Client: My target is a DUF4406 domain-containing protein.

Target sequence: MATVKHNCTYVSGPMSGLEDFNHPAFNAKAAELRAAGEEVINPAEFDAEIGPDQSWDTYLRRDLILLAQHCNKIVLLPGWQSSIGARLELHVAEQLGMTVVYPTGETVHHRPAGAVKLAQHREVFA

Starting minibinder: MTFAEFYESDEFPEAIADLPLAEQIEIFLELGRLIREAARAGSAGEEEQVERFRADLEERRRRARQ

The predicted pose of the binder on its target:
């Protein structure tokens, strides 16, 4: 059975209420990380796929799936502290033991939280 | 207190820390929707709604510890 890899870096930060949904900041960070050789999940690249009639949390649920399935690292953009979506994404990354990189460049490594039950039955699979 | 203030507080993560992660995610999403609705509609009675939400979380936490 092929092992699913968690080798991607996720870009997280505020979108709503900002000019162009803050896509320039997301895209610039993604380009920087890719130039450094990282494989990047950039949610700004997926916004065209979501229809206008979806609830706010539909966008976030899809992004959480991408984060949880593919990533071992989350990189936070400035302003993340006031972003509902970014705070949830950070919480999940911490609980799943991802590396967190703050806007200052500070890097924090986490262990999976003891309450996480997702992998108990399998060697899975992210 | 408002939903947004609760969401950003240290109390919120502590209130859900003992729950399974899937449940924590759903609670985050529910609270996010409540924040957005309050911002859009103006929220008469928001303080009472927040207190009810907090009480429900404490009940969920209590049941999870059994």
């Amino acid at each position: 059975m092929a092992t699913v890899k968690h080798n991607c870096t996720y870009v997280s930060g505020p979108m709503s209420g900002l000019e162009d949904f803050n896509h320039p900041a997301f895209n610039a960070k993604a380009a920087e990380l890719r130039a450094a050789g990282e494989e990047v999940i950039n949610p700004a690249e997926f916004d065209a796929e979501i229809g206008p009639d979806q609830s706010w949390d539909t966008y976030l649920r899809r992004d959480l799936i991408l984060l949880a399935q593919h990533c071992n690292k989350i990189v936070l953009l400035p302003g993340w502290q006031s972003s509902i979506g970014a705070r949830l994404e950070l919480h999940v990354a911490e609980q799943l033991g991802m590396t967190v990189v703050y806007p200052t460049g500070e890097t924090v490594h986490h262990r999976p939280a003891g309450a996480v039950k997702l992998a108990q039955h399998r060697e899975v699979f992210a | 207190m408002t939903f947004a203030e609760f969401y950003e507080s240290d109390e919120f993560p502590e209130a859900i820390a003992d729950l399974p992660l899937a449940e924590q995610i759903e609670i985050f999403l529910e609270l996010g929707r409540l924040i957005r609705e309050a911002a859009r509609a103006g929220s008469a009675g928001e303080e009472e709604q927040v207190e009810r939400f907090r009480a429900d979380l404490e009940e969920r936490r209590r049941r999870a510890r059994q």

Consultant: Every structure and outcome here comes from computational prediction, not from measurement.

Client: In the binder, L21 rests against target Q95 and L96, while R33 touches target W56 and forms a salt bridge with D57, close to the like-charged R61. Is L21->Q with R33->F favourable for binding?

Consultant: No, it is predicted to be strongly unfavourable, with no reliable bound arrangement. Losing a hydrophobic contact or the salt bridge could be responsible. The starting design remains the template, meaning the best so far.

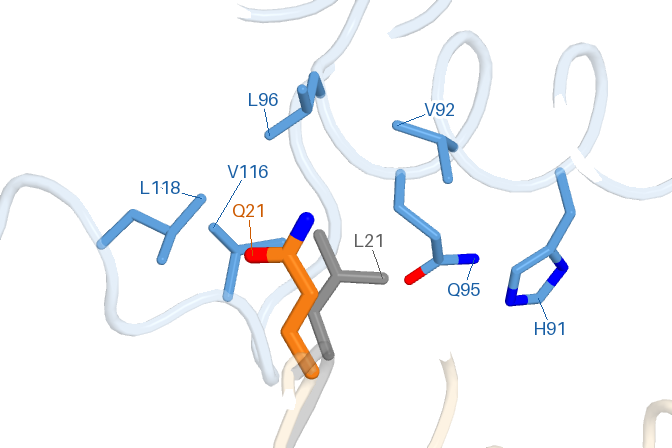
L21->Q overlaid on the template's pose near target Q95 and L96, with the old side chain gray, the new one orange and target residues blue. The close-ups each come from a single predicted structure, whose polar contacts are dashed; only those that persist from model to model count as bonds in the text.

Client: Could F3->H, E8->K, R33->A and E51->R weaken the interaction? Binder E8 only grazes target Q81, S82 and R87, R33 still pairs with D57, and F3 and E51 make no steady contact.

Consultant: Unlikely; they are predicted to strengthen it, and this becomes the template. K8 lies against target R87, with a backbone hydrogen bond to it. A33 just brushes W56, and H3 and R51 stay out of contact. Removing a positive charge near target R61 may help, though no change can be credited individually.

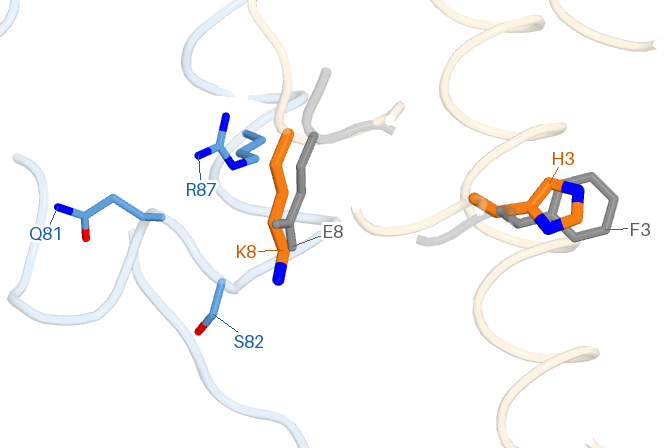
E8->K and F3->H, with target Q81, S82 and R87.

Client: Do I25->V and G45->N undermine what the template does well? I25, in the binder's third helix, touches target V92, and G45 is a loop residue with no steady contact.

Consultant: No, they build on it in the predictions, and both carry forward. V25 now meets target L88 instead, while N45 makes no lasting contact. The smaller hydrophobic side chain may fit more snugly, but the loop could also contribute.

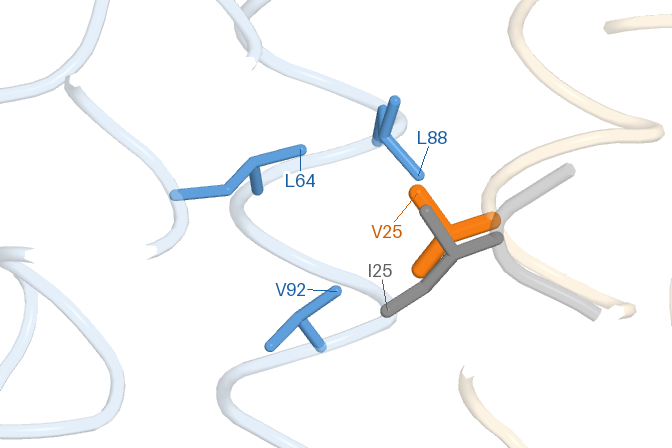
I25->V, with target L64, L88 and V92.

Client: Is a design with Y7->F, K8->T, Q24->W and I35->W better, worse or the same? Binder Y7 hydrogen bonds to the backbone of target I84 and touches I84 and R87. K8 touches R87, Q24 hydrogen bonds to H91, and I35 touches I84.

Consultant: It is predicted to be far worse, with no dependable pose. The hydrogen-bonding groups of Y7 and Q24 disappear and bulky tryptophans arrive, any of which might spoil the fit.

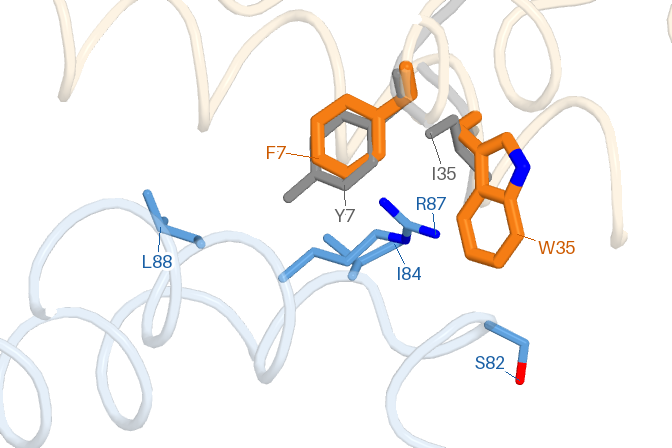
Y7->F and I35->W overlaid on the template's pose, with target S82, I84, R87 and L88.

Client: Binder E26 forms a salt bridge with target R61, and I35 leans on target I84. If I introduce E26->K and I35->G, does binding go down?

Consultant: Yes, predicted binding drops sharply, and the binder's placement becomes uncertain. Lysine would face a like charge, while glycine gives up hydrophobic contact and tends to destabilise helices. Either could suffice.

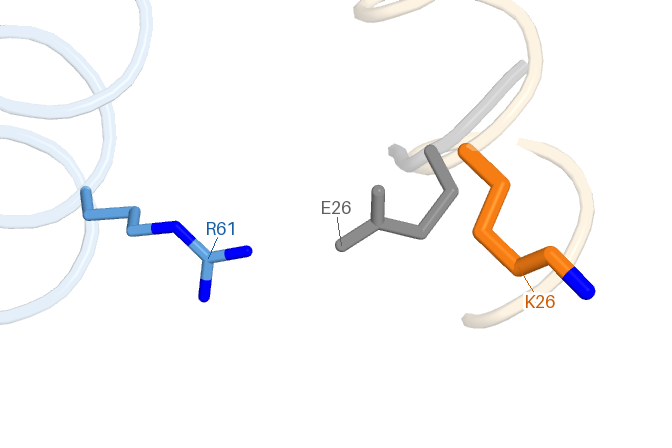
E26->K, with target R61.

Client: L19 sits in a binder loop without steady target contact. Is L19->F favourable?

Consultant: Yes, it is predicted to be favourable, and it joins the template. F19 makes no steady contact either, but binder L29 gains one with target W56. The ring may adjust the binder's own packing, although the contacts don't establish how.

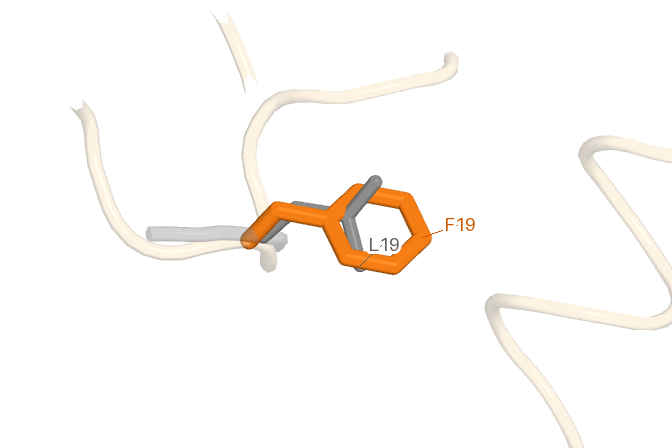
L19->F, with no target residue near enough to draw.

Client: Could Y7->L with L21->Y weaken the interaction? Binder Y7 engages target I84 and R87, and L21 lies against Q95 and L96.

Consultant: Yes, it likely weakens it greatly, as no convincing complex is predicted. Leucine cannot make tyrosine's hydrogen bond to the I84 backbone, and a ring at 21 may not fit leucine's space.

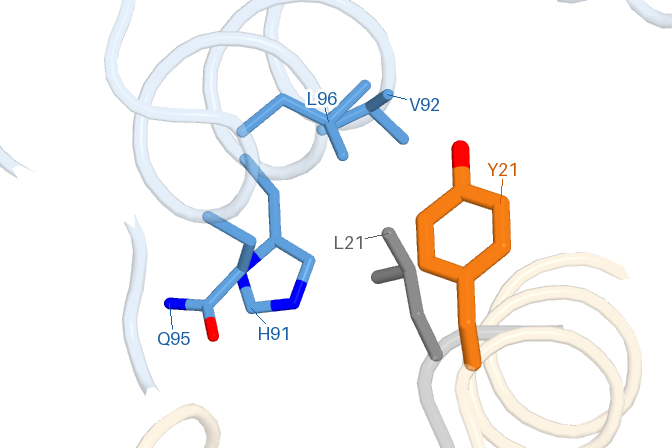
L21->Y overlaid on the template's pose, with target H91, V92, Q95 and L96.

Client: Binder V25 nestles against target L88. Does V25->R undermine the template?

Consultant: Yes, severely in the predictions, which no longer settle on a pose. A long, charged side chain probably suits this hydrophobic spot poorly, especially with target R61 nearby.

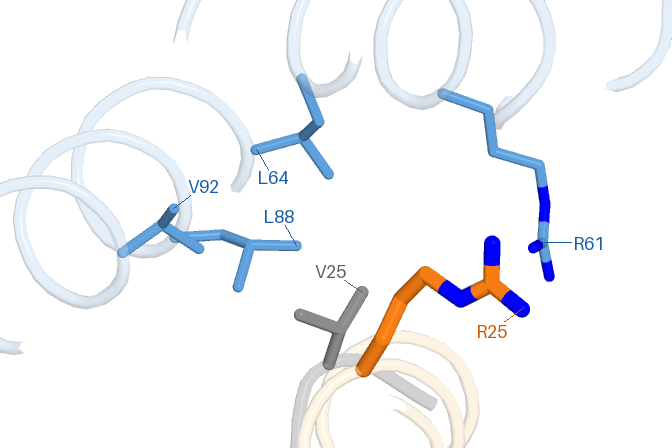
V25->R overlaid on the template's pose, with target R61, L64, L88 and V92.

Client: Is L21->Q, Q24->L, E26->L and L29->F together better, worse or the same? Binder L21 touches target Q95 and L96, Q24 bonds to H91, E26 pairs with R61, and L29 touches W56, L60, R61 and L88.

Consultant: Much worse, by prediction, with no trustworthy placement. The hydrogen bond and salt bridge become impossible while both leucine contacts are altered, so the cause can't be singled out.

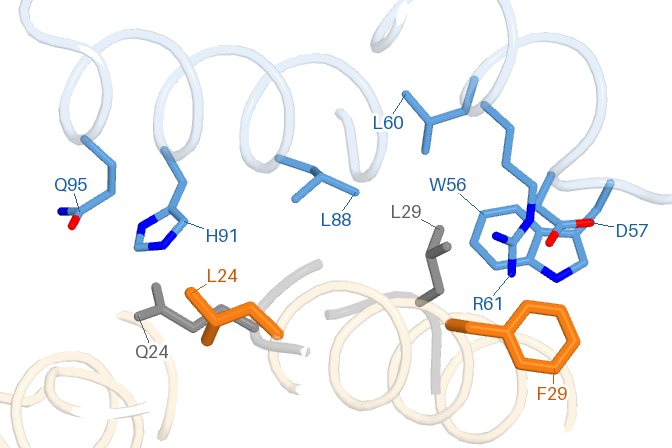
L29->F and Q24->L overlaid on the template's pose, with target residues including W56, L60, L88 and H91.

Client: If I introduce only Q24->L, where the binder hydrogen bonds to target H91, does binding go down?

Consultant: Yes, predicted binding falls steeply and the pose becomes unreliable. Leucine is similar in size but lacks the amide, which suggests that H91 needs a polar partner here.

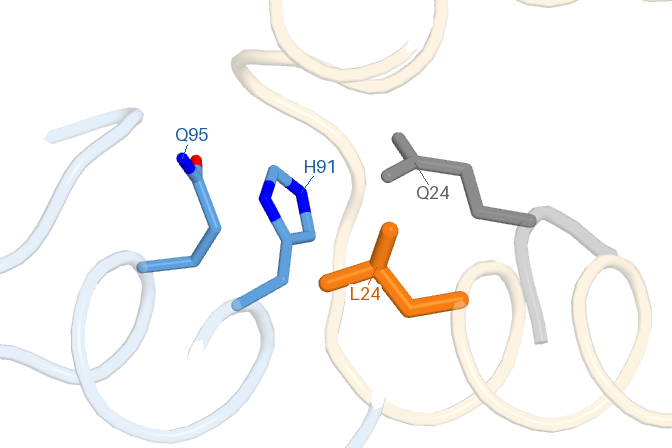
Q24->L, with target H91 and Q95.

Client: Are V25->I, F28->M, L29->D and G32->I favourable together? Binder V25 touches target L88, F28 touches L88 and H91, L29 reaches W56, L60, R61 and L88, and G32 skims W56 and I84.

Consultant: No, they are predicted to be highly unfavourable, leaving no clear bound position. The starting design accommodates I25, so likelier causes are a buried charge at 29, the lost ring at 28 or crowding at 32.

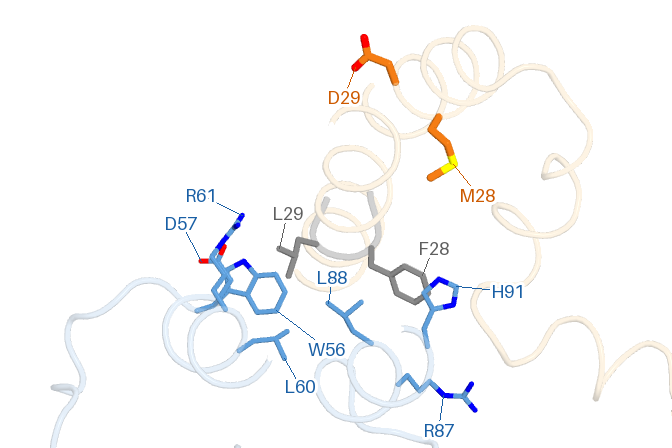
L29->D and F28->M overlaid on the template's pose, with target residues including W56, L60, L88 and H91.

Client: Could L29->K alone weaken the interaction? That binder leucine sits among target W56, L60, R61 and L88.

Consultant: Yes, a large loss is expected, and no credible pose emerges. This mostly hydrophobic pocket seems to need leucine's shape and lack of charge, and R61 may also repel lysine.

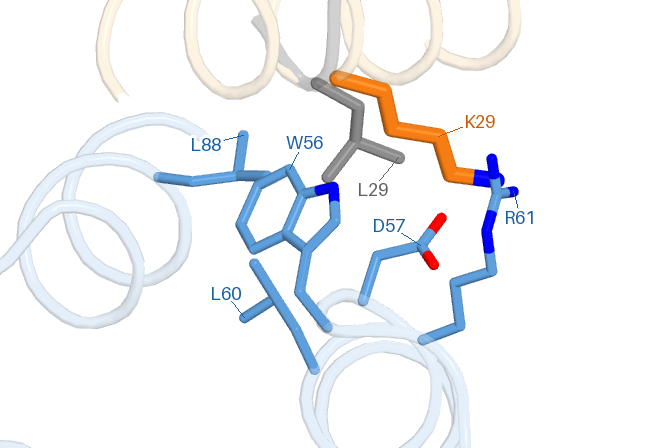
L29->K overlaid on the template's pose, with target W56, D57, L60, R61 and L88.

Client: Binder R36 now lies against target W56 and I84. Does R36->F undermine the template?

Consultant: Yes, predicted binding is weaker. F36 keeps W56 but loses I84. Binder L29 also loses target L60, though binder K8 picks up S82. Arginine's long, flexible chain may span W56 and I84 better than a rigid ring.

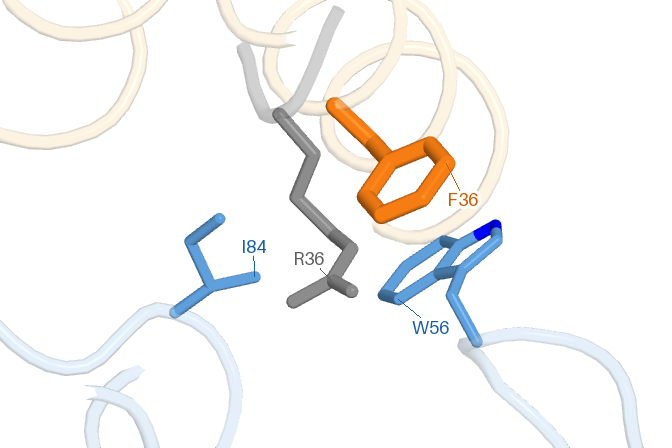
R36->F, with target W56 and I84.

Client: Is L29->R with A33->E better, worse or the same? Binder L29 fills the pocket of target W56, L60, R61 and L88, and A33 now rests on W56.

Consultant: Far worse in the predictions, with no well-defined complex. Arginine probably shares lysine's difficulty in that pocket, and glutamate may be repelled by target D57.

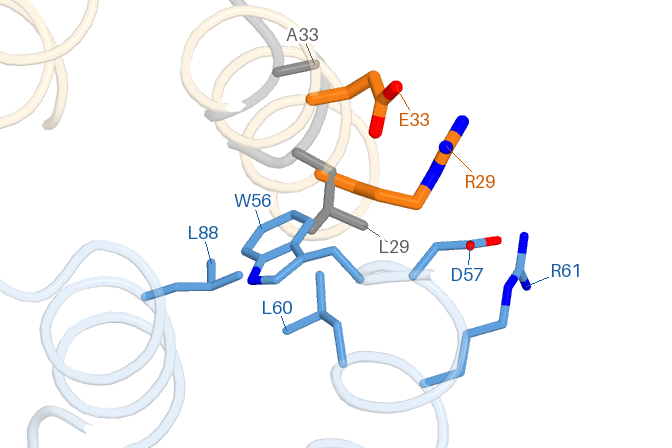
L29->R and A33->E, with target W56, D57, L60, R61 and L88.

Client: K8, in the binder's first helix, touches target R87. If I introduce K8->R, does binding go down?

Consultant: No, predicted binding holds about steady, so the template keeps K8. R8 lies along R87 and makes a backbone hydrogen bond with it, but brings like charges close together. Those effects may cancel.

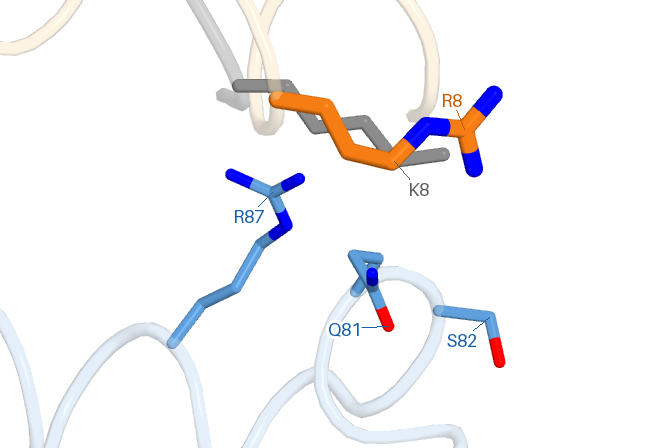
K8->R, with target Q81, S82 and R87.

Client: Binder L21 contacts target Q95 and L96. Is L21->M favourable?

Consultant: No, it is predicted to be very unfavourable. M21 keeps Q95 but loses L96, while binder V25 loses target L88 and binder L29 loses W56. Leucine's branched shape may seat the whole helix, so hydrophobicity alone seems insufficient.

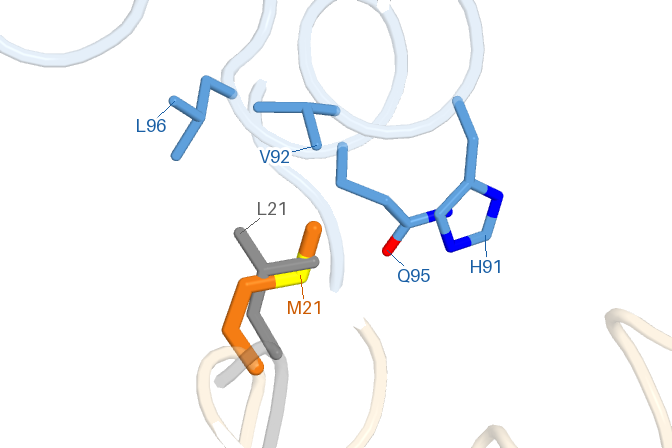
L21->M, with target H91, V92, Q95 and L96.

Client: Could K8->E, E26->D, F28->V and L29->G weaken the interaction? Binder K8 touches target R87, E26 pairs with R61, F28 covers L88 and H91, and L29 meets W56, L60, R61 and L88.

Consultant: Yes, it likely weakens it drastically, with no reliable pose predicted. Shrinking 28 and 29 probably hollows out the hydrophobic centre, and the shorter aspartate may struggle to reach R61.

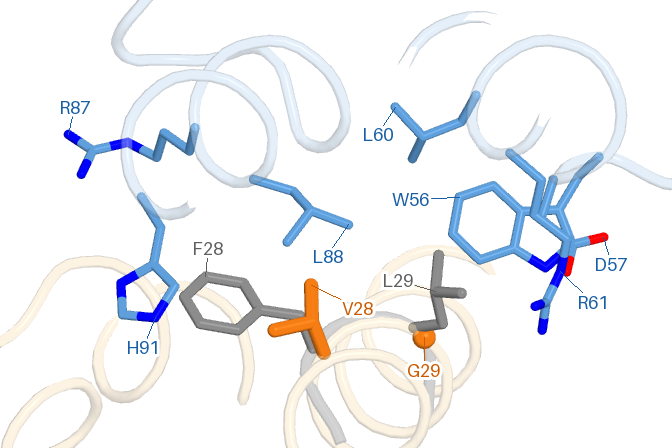
L29->G and F28->V overlaid on the template's pose, with target residues including W56, L60, L88 and H91.

Client: Binder V25 and F28 both touch target L88, and F28 also meets H91. Do V25->E and F28->M undermine the template?

Consultant: Yes, heavily by prediction, and the bound arrangement is uncertain. As with V25->R, a charge at 25 probably suits L88 badly, though losing the ring at 28 may contribute.

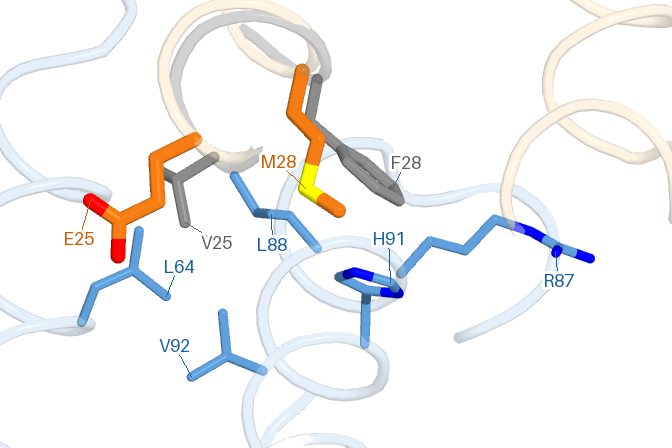
F28->M and V25->E overlaid on the template's pose, with target L64, R87, L88, H91 and V92.

Client: Which design is best overall?

Consultant: The template carrying F3->H, E8->K, L19->F, I25->V, R33->A, G45->N and E51->R. It is predicted to bind far better than the start, with a confidently modelled interface.

Final sequence: MTHAEFYKSDEFPEAIADFPLAEQVEIFLELGALIREAARAGSANEEEQVRRFRADLEERRRRARQ

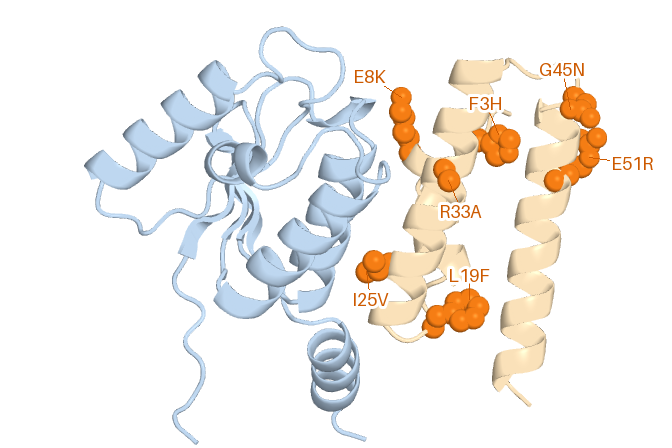
The final complex, with the target pale blue, the binder pale orange and side chains that differ from the start as orange spheres.

Client: What does this target want from a binder?

Consultant: The predictions favour a closely fitted hydrophobic face on the binder's third helix. That means leucine at 21 against target Q95 and L96, a small branched residue at 25 against L88, and leucine at 29 among W56, L60, R61 and L88. They also favour glutamine at 24 to hydrogen bond with H91, and arginine at 36 across W56 and I84. Lysine and arginine serve about equally at 8, beside R87.

The best design also has Y7 bonding to target I84's backbone, E26 pairing with R61, F28 against L88 and H91, A33 on W56, and I35 on I84, though none is changed in isolation. Outside the interface, phenylalanine is favoured over leucine at 19.

The predictions argue against charges at 25 or 29, removing the polar group at 24, phenylalanine at 36, and even a swap as mild as methionine at 21.